Fitting a nanobody to an acidic helix and an open strand edge

This site on the antibiotic biosynthesis monooxygenase from Bacillales poses a mixed chemical problem. A helix crowded with glutamates lies beside a strand with exposed backbone groups, and hydrophobic side chains sit between them. A binder has to deal with charge, hydrogen bonding and shape together.

Target sequence: MFVKIYQYRIQPNKEEEYLEIQEKAAAIYAKHIDLKSVHIIYNANHSKWIQITWFKDEESYNRGIKLVNKEIERKKDLWQAFQSVLESRN

Starting nanobody: DVQLVESGGGLVQAGGSLRVSCAASGRTSSINAVGWFRQAPGKEREFVAAINLRSGIMYYADSVKGRFTISRDSAKNTVYLQMNSLKPEDTAVYYCAAAVSKSTRGIFRLSYYDYWGQGTQVTVSS

Predicted starting complex, target first:
């Protein structure tokens, strides 16, 4: 089992948009990597969101991640939408 | 129409584990998401966990992260909530709910869900 943990600061009024983006991204990952599960932690204070993604093994991830990155690159509006929901720092 | 029946509630000591189940019957092919909510005495019903049955993505409230796990058995039309490291604060009636919406927008909210079970009591003693 290979696990990646991601943490993001999401704008308070963009939470639902963030979840929709995660749904679309997971579909892309599942096409190219043996994706076992995705767990998203709803943060009541809205400062930090946690995503825990389980893959079959690191070898499967390394083989497929290049294809995932190429597909995300072709879907530039998905990448831009994700950037737009991140909390701005001051 | 969809009927949801929770089971598996009970009394457990703090630090213990319990698994509650949500069995769906009827027009189960129309269900796209299942959620668990809980309501303690004198409090509002609150989100615990949900699963998008189309994507398989699982969602959790921060208060239960690392302790609770939602899962499904598609062959039995059943969704489970495994509750580990239970605390007295987890004492509540646990409700399962099902939604026909194909979108995840609103999955944390009560109004997103179209069908509700009767609830199962979970009591965690100190």
């Amino acid at each position: 089992m290979f696990v990646k943990i991601y943490q993001y600061r999401i704008q308070p009024n963009k939470e639902e948009e963030y979840l929709e983006i995660q749904e679309k991204a997971a579909a892309i990952y599942a096409k190219h990597i043996d994706l076992k599960s995705v767990h998203i932690i709803y943060n009541a204070n809205h400062s930090k969101w946690i995503q825990i993604t389980w893959f079959k093994d690191e070898e499967s991830y390394n083989r497929g991640i290049k294809l995932v990155n190429k597909e995300i690159e072709r879907k530039k509006d998905l990448w831009q939408a994700f950037q737009s929901v991140l909390e701005s720092r001051n | 129409d969809v009927q949801l029946v929770e089971s598996g509630g009970g009394l457990v000591q703090a630090g213990g584990s319990l698994r509650v189940s949500c069995a769906a019957s009827g027009r189960t092919s129309s269900i796209n998401a299942v959620g668990w909510f809980r309501q303690a005495p004198g409090k509002e019903r609150e989100f615990v966990a949900a699963i998008n049955l189309r994507s398989g993505i699982m969602y959790y409230a921060d208060s239960v992260k690392g302790r609770f796990t939602i899962s499904r058995d598609s062959a039995k039309n059943t969704v489970y909530l495994q509750m580990n490291s239970l605390k007295p604060e987890d004492t509540a009636v646990y409700y399962c709910a099902a939604a026909v919406s194909k979108s995840t927008r609103g999955i944390f909210r009560l109004s997103y869900y179209d069908y509700w079970g009767q609830g199962t009591q979970v009591t965690v003693s100190s």

Numbering runs sequentially along each chain, not by an antibody scheme. The nanobody's CDR2 loop and adjoining framework pair with the backbone of target V38, I40 and Y42, while CDR2 and CDR3 both meet the helix. Each round applies script-chosen swaps to the current lead, the best nanobody so far. All structures and outcomes here come from a model's predictions, not from experiments.

1. What does F108Y do in CDR3, where phenylalanine rests against target L19 and Y42? Prediction: computed binding is essentially unchanged, and the swap is dropped. Tyrosine keeps those contacts and adds target W49, but its hydroxyl seems to offer little.

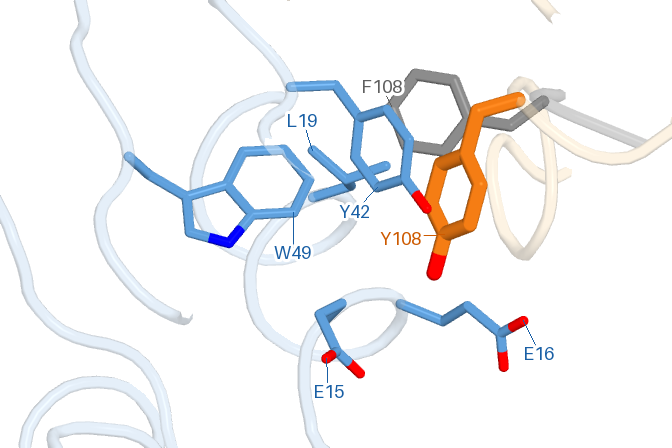
F108Y near target L19, Y42 and W49, with the old side chain gray, the new one orange and target residues blue. Each close-up shows one of several predicted models, with close polar atoms joined by dashes; the text follows the consensus of the predictions, so the two can differ.

2. How does T104I fare, replacing a CDR3 threonine that touches target E23? Prediction: computed binding goes up, and I104 joins the current lead. Isoleucine reaches target L19 as well as E23, so its branched hydrocarbon probably fits this stretch of helix better.

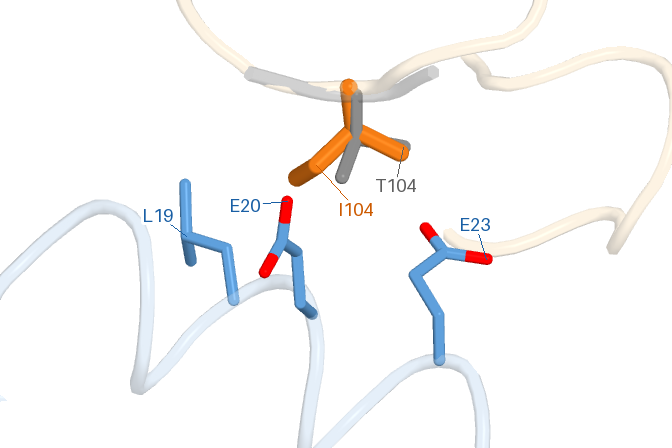
T104I beside target L19, E20 and E23.

3. What about N52R, G56I and M58T in CDR2? N52 hydrogen bonds to target E23, G56 grazes target V38, and M58 pairs with the strand while touching target H39. Prediction: the predicted effect is positive, and all three carry forward. R52 forms a salt bridge with target E23, I56 covers target L35, K36 and S37, and T58 keeps the backbone pairing. Charge pairing and extra packing may both help, though this round cannot separate them.

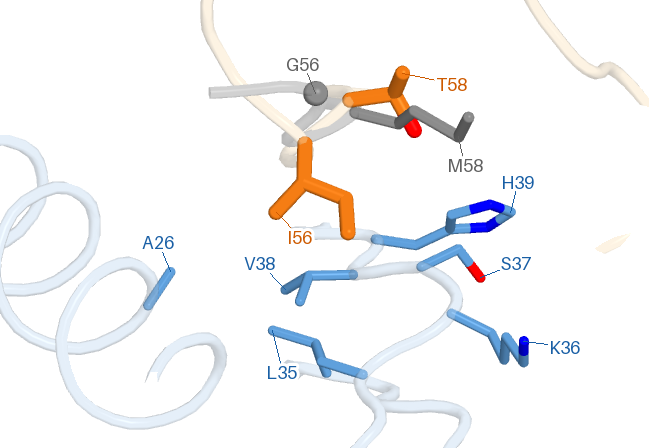
M58T and G56I along target L35 through H39.

4. What follows from V34T in CDR1 with F108L and Y112K in CDR3? Only F108 has steady contacts, now with target L19, Y42 and W49. Prediction: modelled binding is stronger, making this the current lead. L108 keeps target Y42 and W49, and binder I104 regains a contact with target E23 lost in the previous round. T34 and K112 make no steady contact, and the interface does not clearly explain the gain.

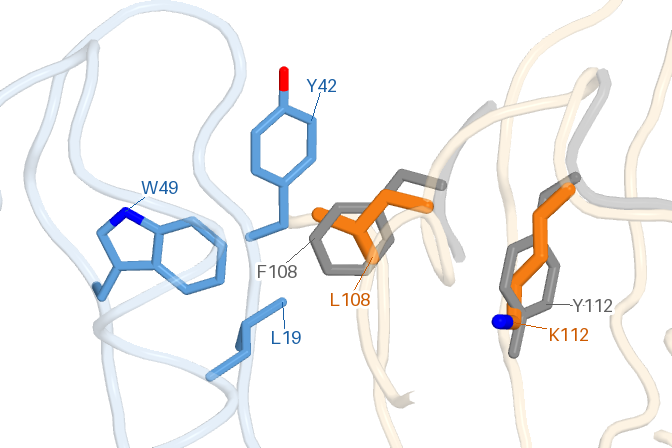
F108L and Y112K with target L19, Y42 and W49.

5. How do T58S, I107L and L108I compare? T58 pairs with the strand, I107 brushes target L19, and L108 lies against target Y42 and W49. Prediction: computed binding goes down, so the current lead stays. S58 preserves the pairing, but L107 has no steady contact and I108 misses target W49. Thinner hydrophobic packing is a plausible cause.

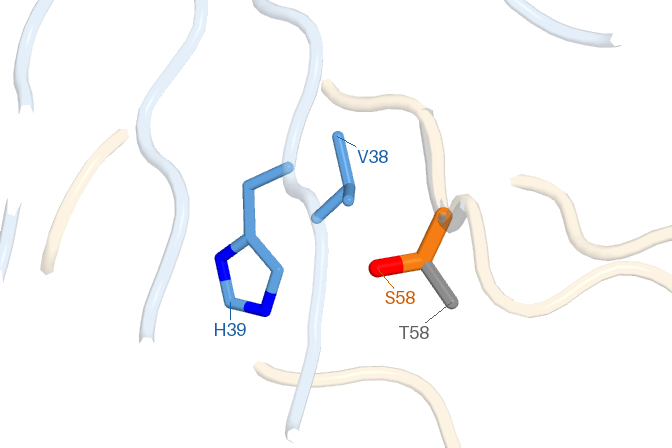
T58S beside target V38 and H39.

6. What happens with I57Y, where isoleucine sits between helix and strand against target Q22, E23, A26, V38 and I40? Prediction: the predicted effect is negative, and I57 remains. Tyrosine loses target Q22 and E23, while binder S55 and Y59 lose their hydrogen bonds to target E23. The bulky ring probably displaces its neighbours.

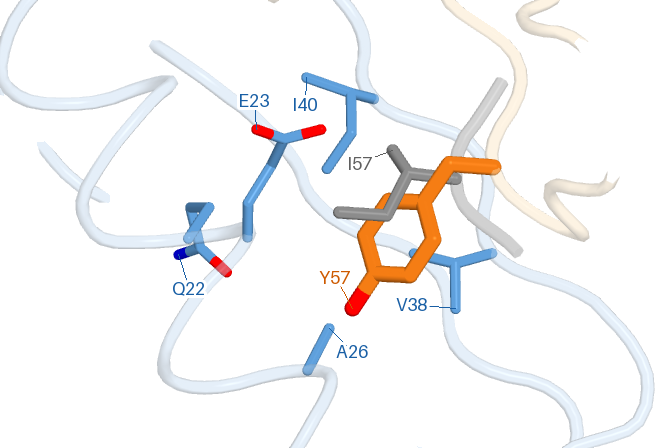
I57Y among target Q22, E23, A26, V38 and I40.

7. What comes of Y59N, I104V and R105E? Y59 touches target L19 and I40 and hydrogen bonds to E23, I104 lies along the helix, and R105 forms a salt bridge with target E20. Prediction: computed binding falls sharply, and the set is discarded. The model cannot place the nanobody reliably, so new contacts are unknown. Lost packing and an acid facing glutamates could both contribute.

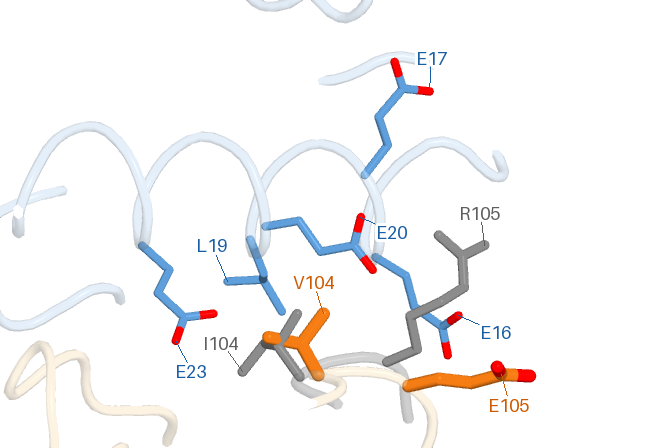
I104V and R105E with target E16, L19, E20 and E23.

8. Where do I57L, R105E and L108F take the design? I57 spans helix and strand, R105 meets target E16 and E20, and L108 touches target Y42 and W49. Prediction: modelled binding is weaker, and none is kept. L57 retains the same partners and F108 adds target L19, but E105 loses the salt bridge and sits near target E16. Repulsion is the likeliest explanation, though it is not isolated.

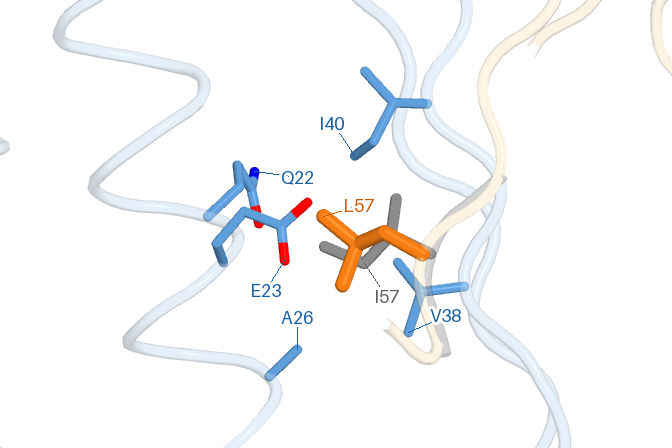
I57L among target Q22, E23, A26, V38 and I40.

9. What does I104Y do where isoleucine contacts target L19, E20 and E23? Prediction: computed binding drops, leaving I104 in place. Tyrosine touches only target E20, and binder R105 loses its salt bridge there. The ring appears to fit poorly, and a new bridge from binder R109 to target E15 does not compensate.

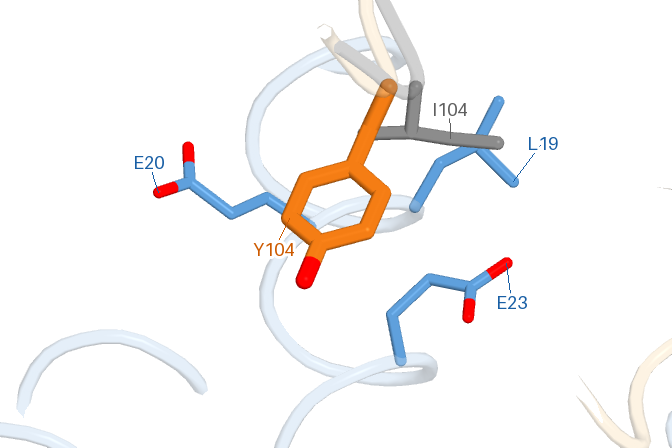
I104Y beside target L19, E20 and E23.

10. How about R52N, I56P and I104L? R52 pairs with target E23, I56 covers target L35 through S37, and I104 meets target L19, E20 and E23. Prediction: the predicted effect is strongly negative, and the current lead stands. N52 makes a hydrogen bond instead of a salt bridge, P56 trades its packing for a backbone bond to target V38, and L104 keeps only target E23. These losses probably add up.

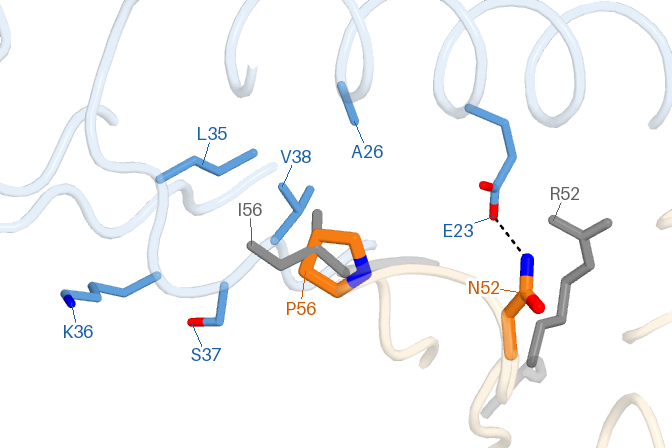
I56P and R52N with target E23 and L35 through V38.

11. What does R52K change, given arginine's salt bridge with target E23? Prediction: computed binding holds about level, and R52 is retained. Lysine only skims target E23, while binder R109 gains a bridge to target E15. Either that compensates, or a close ion pair at position 52 matters little.

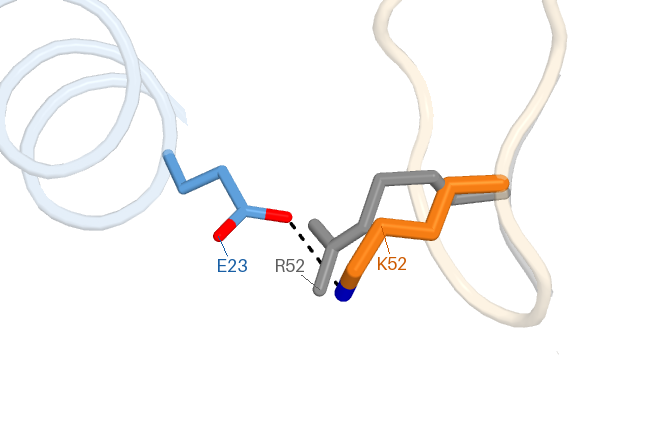
R52K beside target E23.

12. What if R52K comes with S55D and I57F? R52 pairs with target E23, S55 hydrogen bonds to it, and I57 nestles alongside. Prediction: modelled binding is much weaker, so the swaps are set aside. K52 makes the salt bridge and F57 keeps isoleucine's partners, but D55 puts negative charge beside target E23, which loses its hydrogen bond from binder Y59. Repulsion and crowding are both plausible.

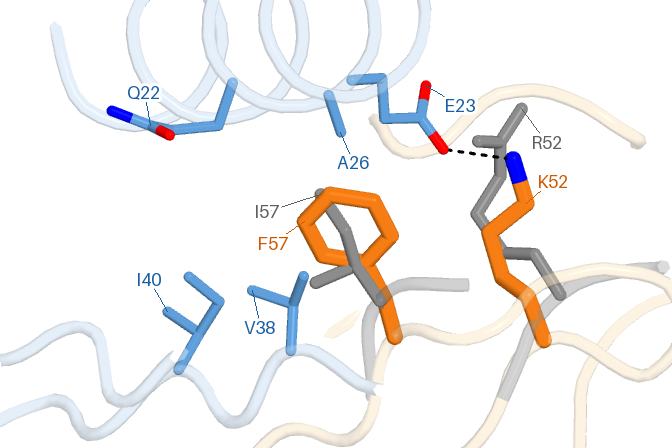
I57F and R52K with target Q22, E23, A26, V38 and I40.

13. How does CDR3 respond to I104L, R105E and G106R? I104 lies on the helix, R105 pairs with target E20, and the G106 backbone hydrogen bonds to target E16. Prediction: the computed effect is negative, and nothing carries forward. L104 loses target E23, E105 approaches target E16, and R106 finds no steady partner. An added arginine apparently cannot offset the other changes from there.

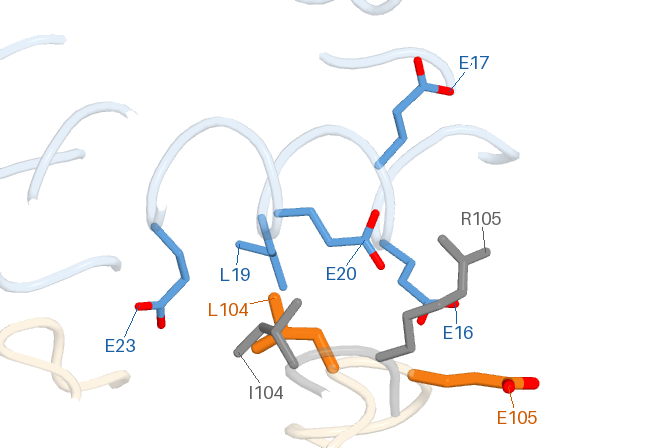
I104L and R105E with target E16, L19, E20 and E23.

14. What results from T58I, R105I and L108P? The old residues meet the strand backbone, target E16 and E20, and target Y42 and W49, respectively. Prediction: computed binding goes down steeply, and the current lead is unchanged. I58 adds target H39, but I105 loses the salt bridge, P108 loses target W49, and binder G106 no longer bonds to target E16. Lost charge and a loop distorted by proline may share responsibility.

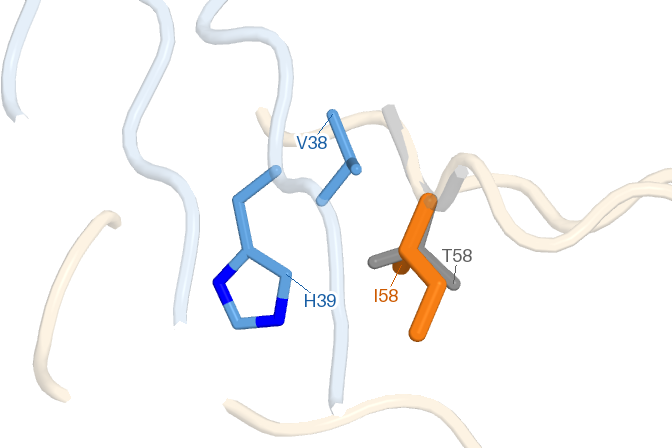
T58I beside target V38 and H39.

15. How do I56L, I57V and L108A fare? I56 covers target L35 through S37, I57 sits between helix and strand, and L108 meets target Y42 and W49. Prediction: modelled binding is far weaker, and all three are dropped. No dependable arrangement of the complex emerges, perhaps because several packing surfaces shrink or change shape at once.

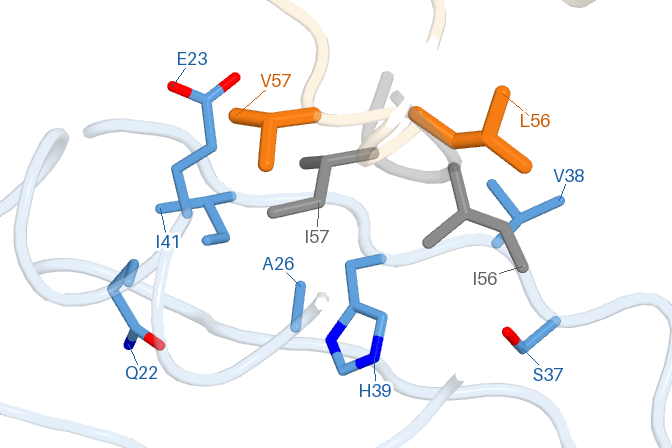
I57V and I56L with target Q22, E23, A26, S37 and V38.

16. What does I104L do alone, where isoleucine touches target L19, E20 and E23? Prediction: computed binding declines, so I104 stays. Leucine loses target E23, and binder R105 loses its bridge to target E20. Because the two side chains are isomers, the position of the branch probably matters here.

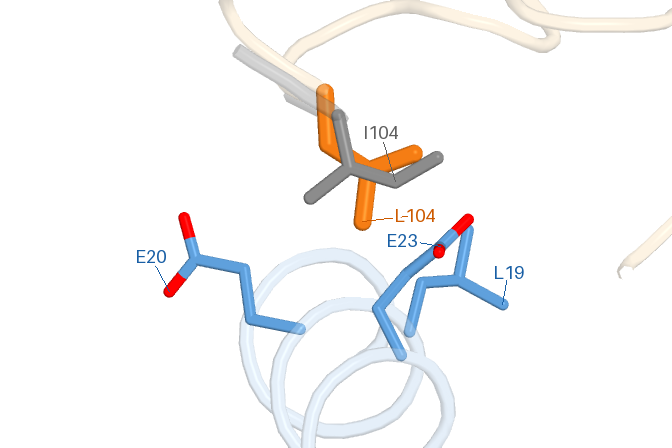
I104L beside target L19, E20 and E23.

17. What is the effect of I56G, where isoleucine lies across target L35, K36 and S37? Prediction: the predicted effect is large and negative, and I56 is kept. Glycine scarcely reaches target V38, binder S55 loses its bond to target E23, and binder I57 loses target Q22 and E23. This single swap suggests that I56 both supplies packing and steadies CDR2 against the helix.

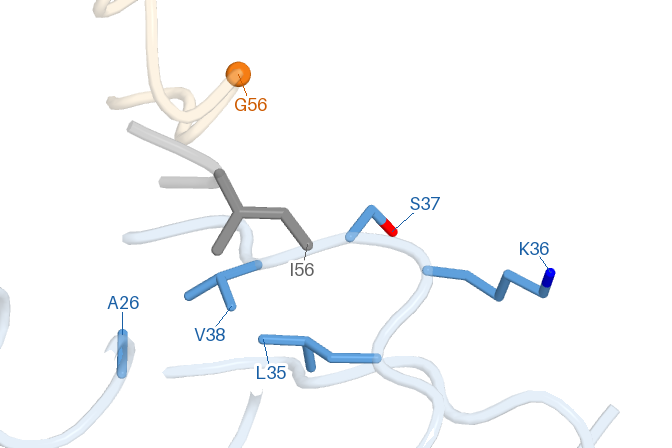
I56G with target L35, K36, S37 and V38.

The best design overall comes from round 4 and carries V34T, N52R, G56I, M58T, T104I, F108L and Y112K. Its predicted binding is far stronger than the starting nanobody's, and its interface is modelled with confidence.

Final sequence: DVQLVESGGGLVQAGGSLRVSCAASGRTSSINATGWFRQAPGKEREFVAAIRLRSIITYYADSVKGRFTISRDSAKNTVYLQMNSLKPEDTAVYYCAAAVSKSIRGILRLSKYDYWGQGTQVTVSS

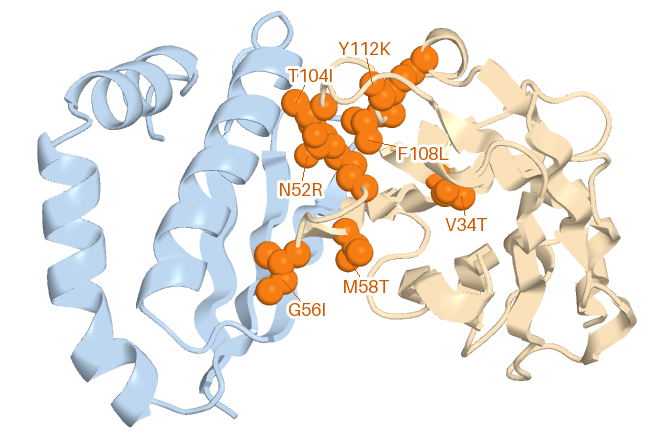
The final complex, with the target pale blue, the binder pale orange and side chains that differ from the start as orange spheres.

For this target, the predictions favor closely fitted aliphatic side chains, with isoleucine at binder positions 56, 57 and 104 each supported by single swaps. Leucine at 108 covers target Y42 and W49, although its own contribution is never isolated. Binder T58, Y60 and D62 supply the backbone pairing along the strand.

Facing the acidic helix, the favored design offers positive charges and hydrogen bond donors: arginine or lysine at binder 52, with S55 and Y59, around target E23, and binder R105, R109 and the G106 backbone toward target E16 and E20. The predictions argue against glycine at 56, tyrosine at 57, and tyrosine or leucine at 104. On the less direct evidence of combined swaps, they also discourage acids at 55 or 105 and proline at 56 or 108.